# Editing a minibinder against VapC

The target is the bacterial tRNA(fMet)-specific endonuclease VapC.

Target sequence: MFFRGHPEVTARFAAYLARYKKINTSIVTYYEIISGLKHMDAHKKMAAFLTFISKNRVLSLTRQSVIISAEIYAELRAEGKLLDDMDLLIAGIAIANDLVLVTHNRTHFERIKQLETEDWSGK

Starting binder: QPLTPDEQKAADIYERMKNSKDPKKDAAELFKLLAEMREKAEKEGKVNKYIASGRVSDDFWDGFDYFVDILGDDEELVANALMYLIFLLAQQ

Co-folded model of the target and the binder:
């Protein structure tokens, strides 16, 4: 079922909104949502998504973020620890913008030494 | 750290939604509260240092379907619910 969040995660999200007006997300997440919406021809969801976009920040791929992702790719491939391309692009965006990636999957992302992460699930 | 009253209220509404007789009312209450907390946030000169980004999953689409179904044509409430769903992507 949908509600897999914990009350603790909901409380952390509420605390986050009490401090900031806009969330930051990435063009990678944007792409995956909008490609799914176009596949489904989902007009109500598209309208809500565009309203969300108007109120928040979607951080873009840039030459700087892509170069960072490419450097991480080369390092991880040499070590046999390669991550999926989309995860590398997300990491590059976060690093290029000096942002902390909120993730429950810190063991997954800890391979990327340049990336700061925080786990808001309380663990 | 102890929760503030508003943070506790958000958590309480979420718990109530699990077995709610009126999930539309509870969801609307939650996302209106979160929007109000966001509006009260005075972050002049403070930069948001966080990014919430993750890979879109079937759970995300199930949640999006759910909130569209129960919140109907209230685009603003659905957009607020979507903001929460994107945060949940990061929490896999």
């Amino acid at each position: 079922m949908f509600f897999r969040g914990h009350p603790e995660v909901t409380a952390r999200f509420a605390a986050y909104l009490a401090r900031y007006k806009k969330i930051n997300t990435s063009i990678v997440t944007y792409y995956e949502i909008i490609s799914g919406l176009k596949h489904m021809d989902a007009h109500k969801k598209m309208a809500a998504f565009l309203t969300f976009i108007s109120k928040n920040r979607v951080l873009s791929l840039t030459r700087q973020s892509v170069i960072i992702s490419a450097e991480i790719y080369a390092e991880l491939r040499a070590e046999g620890k390669l991550l999926d391309d989309m995860d590398l692009l997300i990491a590059g965006i976060a690093i290029a913008n000096d942002l902390v990636l909120v993730t429950h999957n810190r063991t997954h992302f800890e391979r990327i030494k340049q990336l700061e992460t925080e786990d808001w699930s309380g663990k | 750290q102890p929760l503030t009253p508003d943070e506790q209220k958000a958590a309480d509404i979420y718990e109530r939604m699990k077995n709610s007789k009126d999930p539309k009312k509870d969801a609307a209450e939650l996302f209106k509260l979160l929007a109000e907390m966001r509006e009260k946030a005075e972050k002049e000169g403070k930069v948001n240092k966080y990014i919430a980004s993750g890979r879109v999953s079937d759970d995300f689409w199930d949640g999006f379907d759910y909130f569209v179904d129960i919140l109907g044509d209230d685009e603003e409430l659905v957009a607020n619910a979507l903001m929460y769903l994107i945060f949940l992507l990061a929490q896999q």

Every structure and every change in binding described here is computed, not measured.

## Design 1: Tyr14→Phe + Met83→Ala

The binder's Tyr14, in helix 1, rests against the target's Phe3, Pro7 and Thr10. Its Met83, in helix 4, reaches the target's Phe13, Leu17, Ile23 and Phe52. After both edits, the binder shows a predicted gain in affinity over the start and becomes the incumbent.

Phe14 meets the target's Phe3, His6 and Thr10, while Ala83 keeps only Phe52. Dropping a hydroxyl may suit the first site, and a smaller residue may relieve crowding at the second, but neither edit is tested alone.

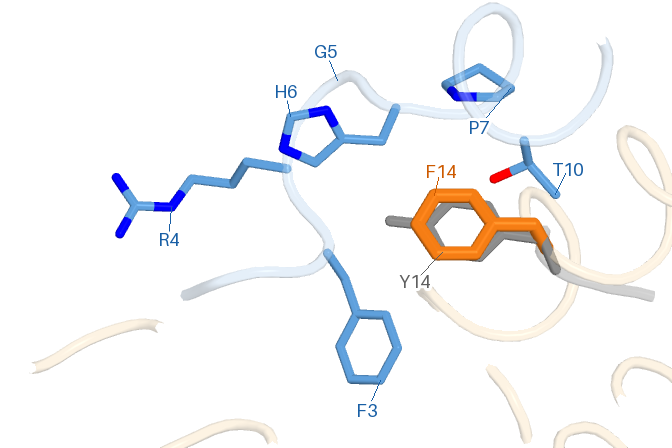
Tyr14→Phe beside the target's Phe3, His6, Pro7 and Thr10, with the old side chain gray, the new one orange and target residues blue. In every panel, a dashed line is a polar contact in that particular model; the text goes by what most predictions agree on, which may be fewer bonds.

## Design 2: Ala83→Arg

Here the binder's Ala83, which touches only the target's Phe52, becomes arginine. Predicted binding is essentially unaffected, and the incumbent stays.

Arg83 lies along the target's Ile23 and Phe52 and hydrogen-bonds to the Lys21 backbone. Those gains may be offset by the cost of confining a long, charged side chain.

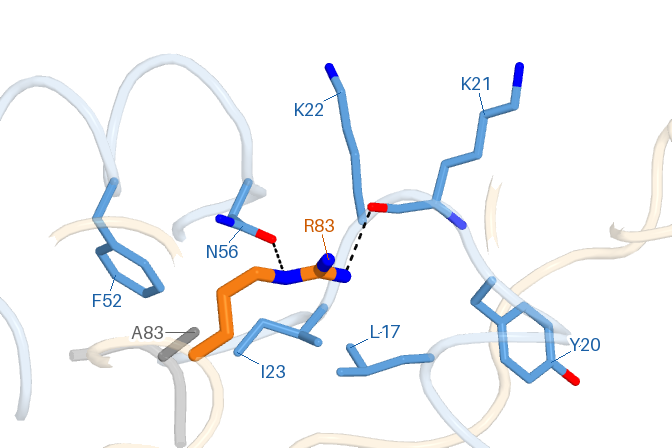
Ala83→Arg with the target's Lys21, Ile23 and Phe52.

## Design 3: Phe60→Tyr

Phe60, in the binder's helix 3, leans on the target's Ile33. In the model, tyrosine here is unfavorable to binding, so phenylalanine remains.

The ring still meets Ile33, but its hydroxyl finds no partner on the target. A polar group probably gives up water near this greasy patch without compensation.

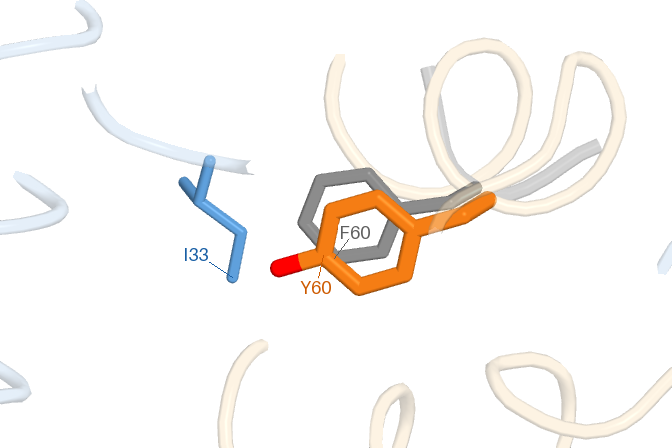
Phe60→Tyr next to the target's Ile33.

## Design 4: Arg38→Tyr

From helix 2, the binder's Arg38 contacts the target's Leu17 and Lys21 and hydrogen-bonds to Asn56 and the backbones of Lys21 and Lys55. The prediction is that tyrosine weakens binding, and the edit is dropped.

Tyr38 preserves the nonpolar contacts and the Lys55 bond but loses the other hydrogen bonds. A single hydroxyl apparently cannot replace arginine's spread of donors.

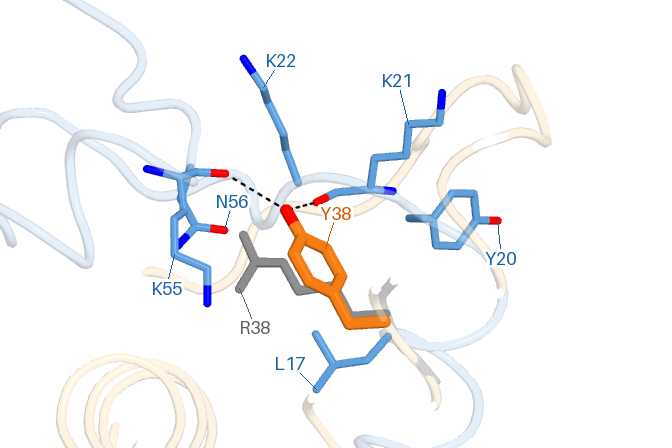
Arg38→Tyr among the target's Leu17, Lys21, Lys55 and Asn56.

## Design 5: Leu34→Gln + Phe60→Ile + Glu75→Asn

The binder's Leu34 covers the target's Phe13, Ala14 and Leu17, and Phe60 meets Ile33. Glu75, in helix 4, touches the target's Ala47 and hydrogen-bonds to Thr51. With these edits, predicted binding goes down, and the incumbent holds.

Gln34 touches only the target's Ala18, and Ile60 has no lasting contact. Asn75 keeps the Thr51 bond and adds one to the Ala48 backbone. Lost hydrophobic contact is the likely cost, though it cannot be assigned to one edit.

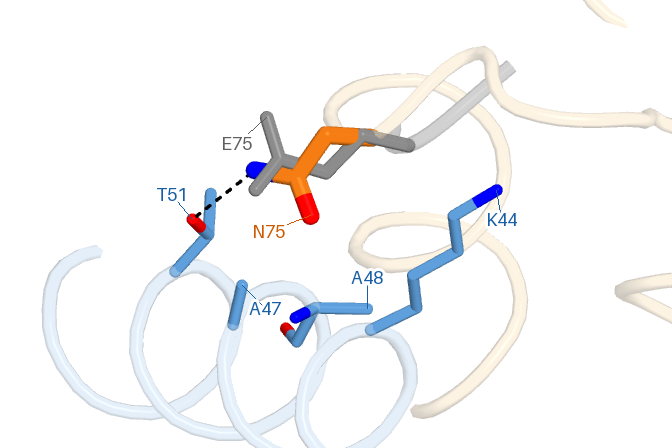
Glu75→Asn near the target's Ala47, Ala48 and Thr51.

## Design 6: Val68→Leu + Leu82→Gln

Val68, in the binder's helix 3, touches the target's Lys44, while Leu82, in helix 4, sits against its Phe49 and Phe52. Compared with the incumbent, the pair produces looser predicted binding and is set aside.

Leu68 extends to the target's Lys45. Gln82 stays beside both rings and hydrogen-bonds to the Ala48 backbone. An amide in such aromatic surroundings is the more plausible liability, although either edit could contribute.

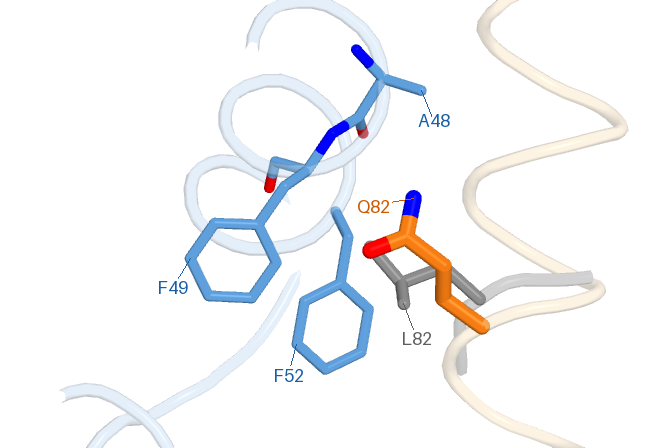
Leu82→Gln against the target's Ala48, Phe49 and Phe52.

## Design 7: Leu34→Phe + Glu42→Gln + Ala52→Ser

The binder's Leu34 covers the target's Phe13, Ala14 and Leu17, and Glu42 has no regular partner there. Ala52, in the loop between helices 2 and 3, bonds through its backbone to the target's Asn24 and Thr25. After these edits, predicted affinity is on a par with the incumbent, which stays.

Phe34 covers the same patch, suggesting that another large hydrophobic residue can serve. Gln42 remains uninvolved, and Ser52 only grazes the target. Small gains and losses could be cancelling.

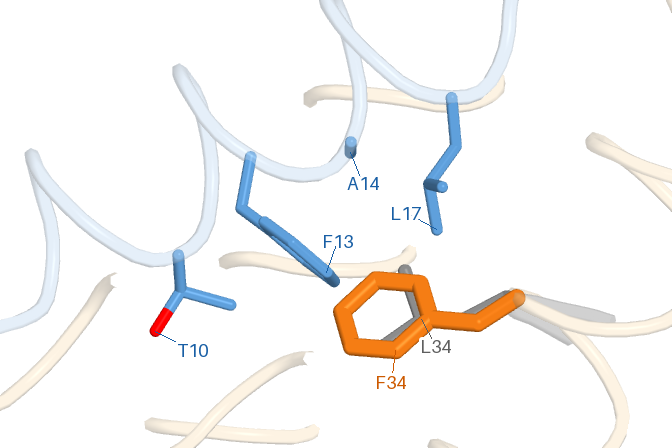
Leu34→Phe over the target's Phe13, Ala14 and Leu17.

## Design 8: Leu30→His

Here the binder's Leu30, a helix 2 residue that just brushes the target's Thr10, becomes histidine. Modelled binding is diminished, so leucine is kept.

His30 makes no persistent target contact, and the binder's Phe14 and Glu75 lose touch with the target's His6 and Thr51, respectively. The direct contact explains little. Leucine may instead help hold the binder's helices in position.

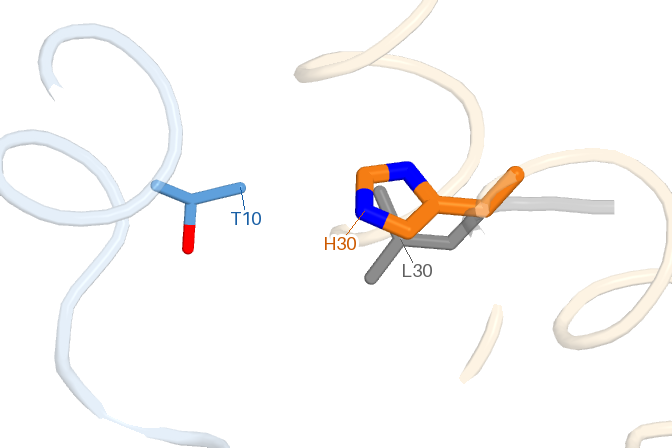
Leu30→His near the target's Thr10.

## Design 9: Asn48→Ser

Asn48, in the binder's long loop, touches the target's Tyr16 and Tyr20 and hydrogen-bonds to Tyr16 and the Lys22 backbone. Serine appears inconsequential for predicted binding and is not adopted.

Ser48 retains both tyrosine contacts and the Tyr16 bond, giving up the link to Lys22. A small polar residue seems enough.

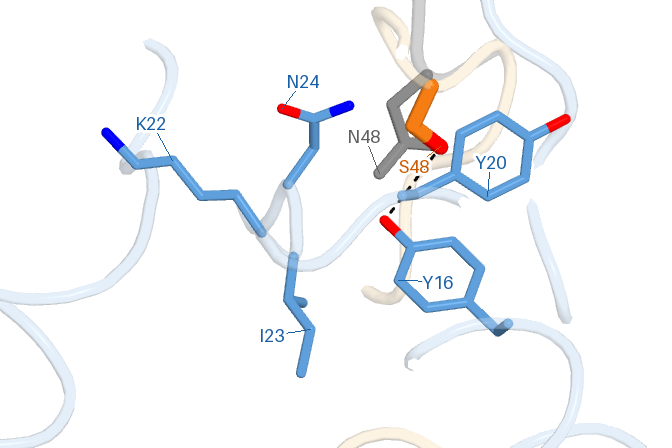
Asn48→Ser with the target's Tyr16, Tyr20 and Lys22.

## Design 10: Leu30→Lys + Phe64→Ile + Val68→Ile

The binder's Leu30 skims the target's Thr10, while Phe64 and Val68 in helix 3 meet Lys45 and Lys44, respectively. The model suggests that this combination weakens binding, and it is discarded.

Lys30 still only skims Thr10, and both isoleucines touch Lys45. These contacts hardly explain the loss. Removing Leu30 again may matter, as may placing β-branched residues, which are relatively poor helix formers, in helix 3.

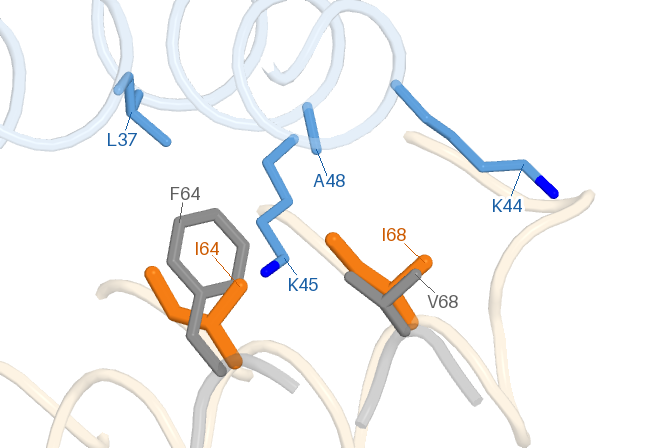
Val68→Ile and Phe64→Ile beside the target's Lys44 and Lys45.

## Design 11: Leu30→Phe + Ala79→Phe

The binder's Leu30 lies lightly on the target's Thr10, and Ala79, in helix 4, nestles against its Thr51 and Phe52. With two phenylalanines, predicted binding goes down, leaving the incumbent in place.

Phe30 makes fuller contact with Thr10, and Phe79 trades Thr51 for Lys55. Meanwhile the binder's Arg38 loses its bond to the Lys55 backbone. The ring at 79 may crowd that network, but the edit at 30 could also be responsible.

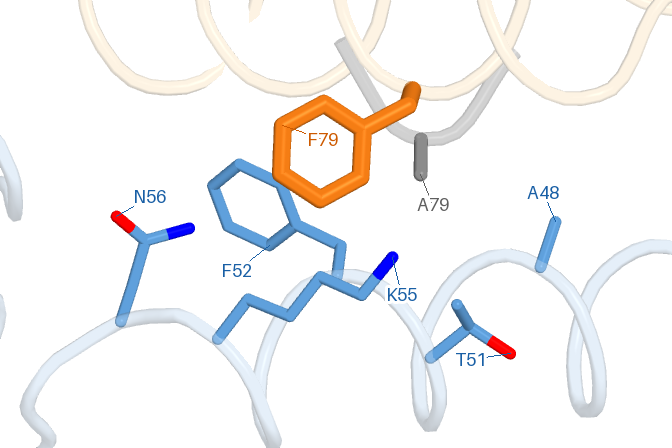
Ala79→Phe near the target's Thr51, Phe52 and Lys55.

## Design 12: Ala52→Phe

The binder's Ala52 holds the target's Asn24 and Thr25 through backbone hydrogen bonds alone. Compared with the incumbent, phenylalanine produces tighter predicted binding, and this design takes over.

The backbone bonds survive, and the ring adds contacts with the target's Tyr16, Ile23, Val102 and Trp120. It probably fills a hydrophobic pocket that alanine and serine are too small to occupy, while the anchored backbone holds it in place.

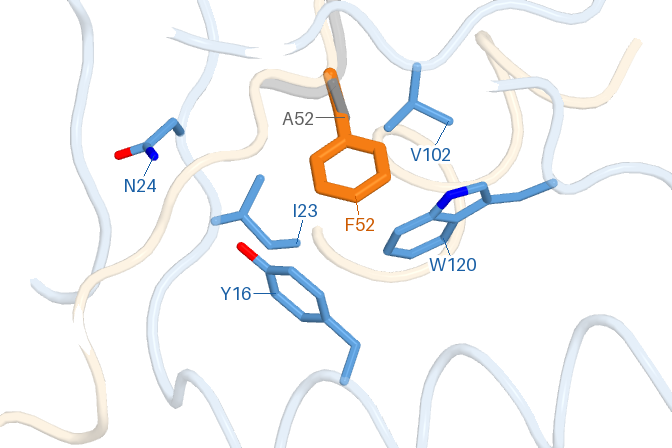
Ala52→Phe among the target's Tyr16, Ile23, Asn24, Val102 and Trp120.

## Design 13: Glu7→Asn + Phe64→Ile + Ile86→Asp

The binder's Glu7, in helix 1, touches the target's Ala15, and Phe64 touches Lys45. Ile86, in helix 4, bridges the target's Ile33 and Phe52. After these edits, the binder shows a large predicted loss in affinity, and none is retained.

Asn7 gains a bond to the Ala15 backbone, and Ile64 still meets Lys45. Asp86 loses Ile33 and puts a charge against the target's Phe52. Burying an unpaired carboxylate is costly, making it the main suspect, though it is not tested alone.

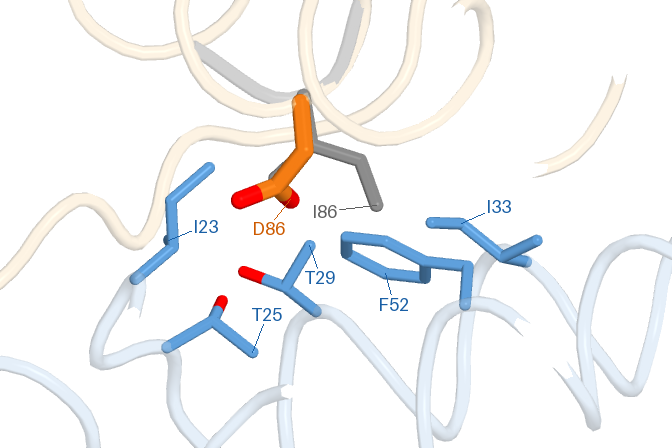
Ile86→Asp with the target's Ile23, Ile33 and Phe52.

## Design 14: Lys18→Gln + Glu44→Asp + Ile70→Leu

Here three peripheral binder residues change. Lys18, in helix 1, grazes the target's Phe3, Gly5 and Pro7, while Glu44 in helix 2 and Ile70 in helix 3 make no consistent target contact. Predicted binding is enhanced, and all three edits enter the incumbent.

Gln18 settles against the target's Arg4, whereas Asp44 and Leu70 stay clear of the target. Removing a positive charge near an arginine could help, as could better packing within the binder. The contributions cannot be separated.

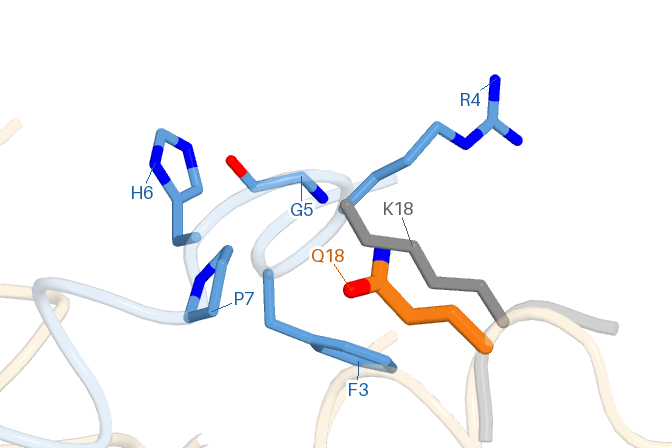
Lys18→Gln beside the target's Phe3, Arg4, Gly5 and Pro7.

## Design 15: Phe60→Met + Val68→Gln

The binder's Phe60 rests on the target's Ile33, and Val68 now rests on Lys45. In the model, the two edits together seem inconsequential for binding, so the incumbent stands.

Met60 only brushes the target's Phe2 and Ile33, while Gln68 touches Lys44 and hydrogen-bonds to Lys45. The new bond may offset the thinner packing, or both positions may tolerate these residues.

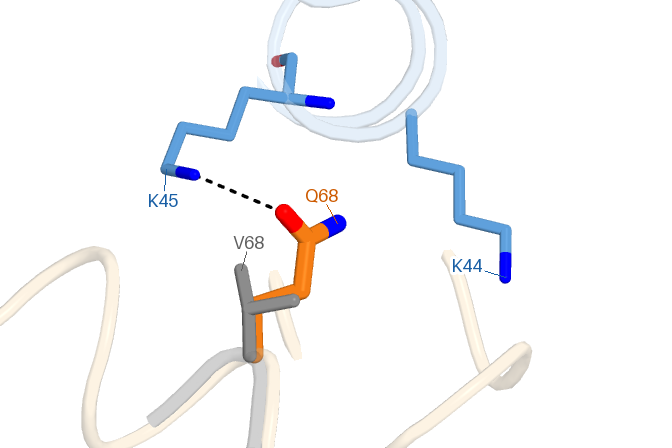
Val68→Gln next to the target's Lys44 and Lys45.

## Design 16: Leu88→Asn + Gln92→Ala

Near the binder's C-terminus, Leu88 contacts the target's Phe2, Phe3 and Val9, and Gln92 contacts Phe2. The prediction is that these edits leave binding about unchanged, and neither is carried forward.

Asn88 makes only glancing contacts, while the Ala92 backbone hydrogen-bonds to the target's His104. The target's N-terminal loop may be flexible enough that packing against it is worth little.

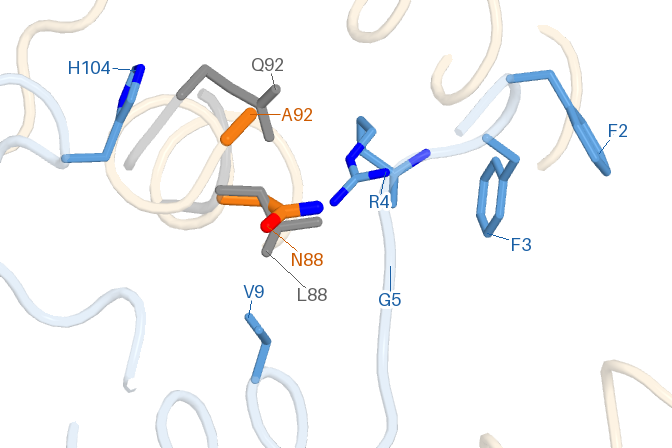
Leu88→Asn and Gln92→Ala near the target's Phe2, Phe3, Val9 and His104.

## Design 17: Tyr50→Gln + Ile86→Val + Phe87→Tyr

The binder's loop residue Tyr50 spans the target's Tyr20, Val100, Val102 and Trp120, with hydrogen bonds to Asn24 and Glu118. Ile86 meets the target's Ile33 and Phe52, and Phe87 touches Val9, Arg12, Phe13, Tyr16 and Trp120. With these edits, predicted binding goes down, and the incumbent is retained.

Gln50 keeps the hydrogen bonds but loses Tyr20 and Val100. Val86 swaps Ile33 for Ile23. Tyr87 bonds to the Val9 backbone but leaves Arg12 and Tyr16. Reduced nonpolar coverage is a plausible shared cause.

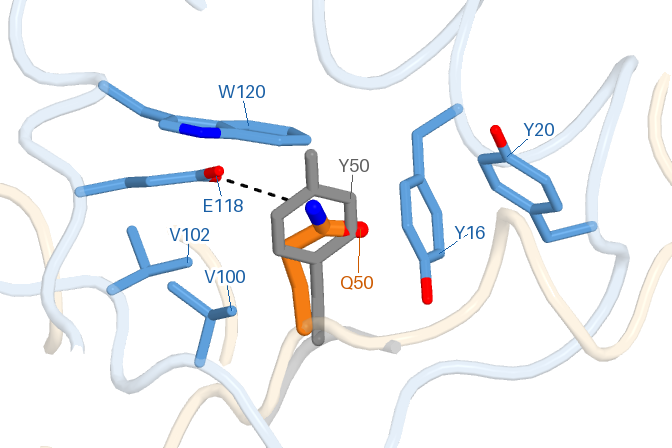
Tyr50→Gln among the target's Tyr20, Val100, Val102, Glu118 and Trp120.

## What VapC wants from a binder

The best binder is design 14, carrying Tyr14→Phe + Lys18→Gln + Glu44→Asp + Ala52→Phe + Ile70→Leu + Met83→Ala. Its predicted binding is far better than the start's, and its interface is modelled with confidence.

Final sequence: QPLTPDEQKAADIFERMQNSKDPKKDAAELFKLLAEMREKAEKDGKVNKYIFSGRVSDDFWDGFDYFVDLLGDDEELVANALAYLIFLLAQQ

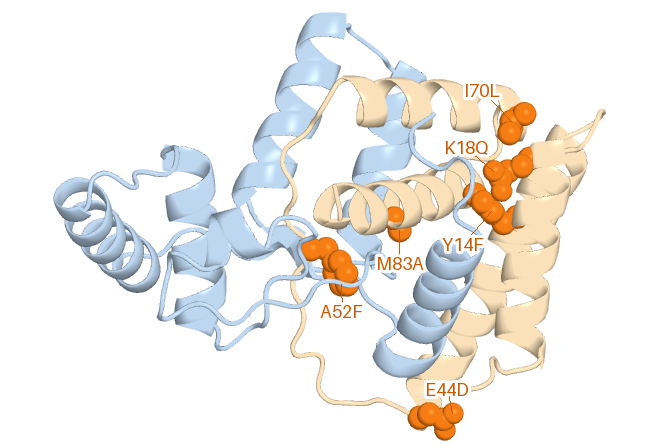
The final complex, with the target pale blue, the binder pale orange and side chains that differ from the start as orange spheres.

The predictions favor a binder loop, residues 49 to 52, that pairs its backbone with the target's strands at Asn24, Val100 and Val102 and presents aromatic side chains at 50 and 52. Phenylalanine at 52 is the one gain traced to a single edit. Further along, the binder's Arg55 forms salt bridges with the target's Glu32, Asp84 and Asp87, and Trp61 covers Ile33, Leu37 and Met40, though neither is varied.

On the binder's helices, the predictions favor hydrophobic residues at 34, 60, 82, 86 and 87, leucine at 30, a small residue at 79 and arginine's hydrogen-bond donors at 38. Much of this evidence comes from combined edits. Positions 48, 68, 83, 88 and 92 look more permissive.

The predictions disfavor a hydroxyl on the ring at 60, trading nonpolar coverage for a stray hydrogen bond and, most of all it seems, a charge at 86 against the target's Ile33 and Phe52 patch.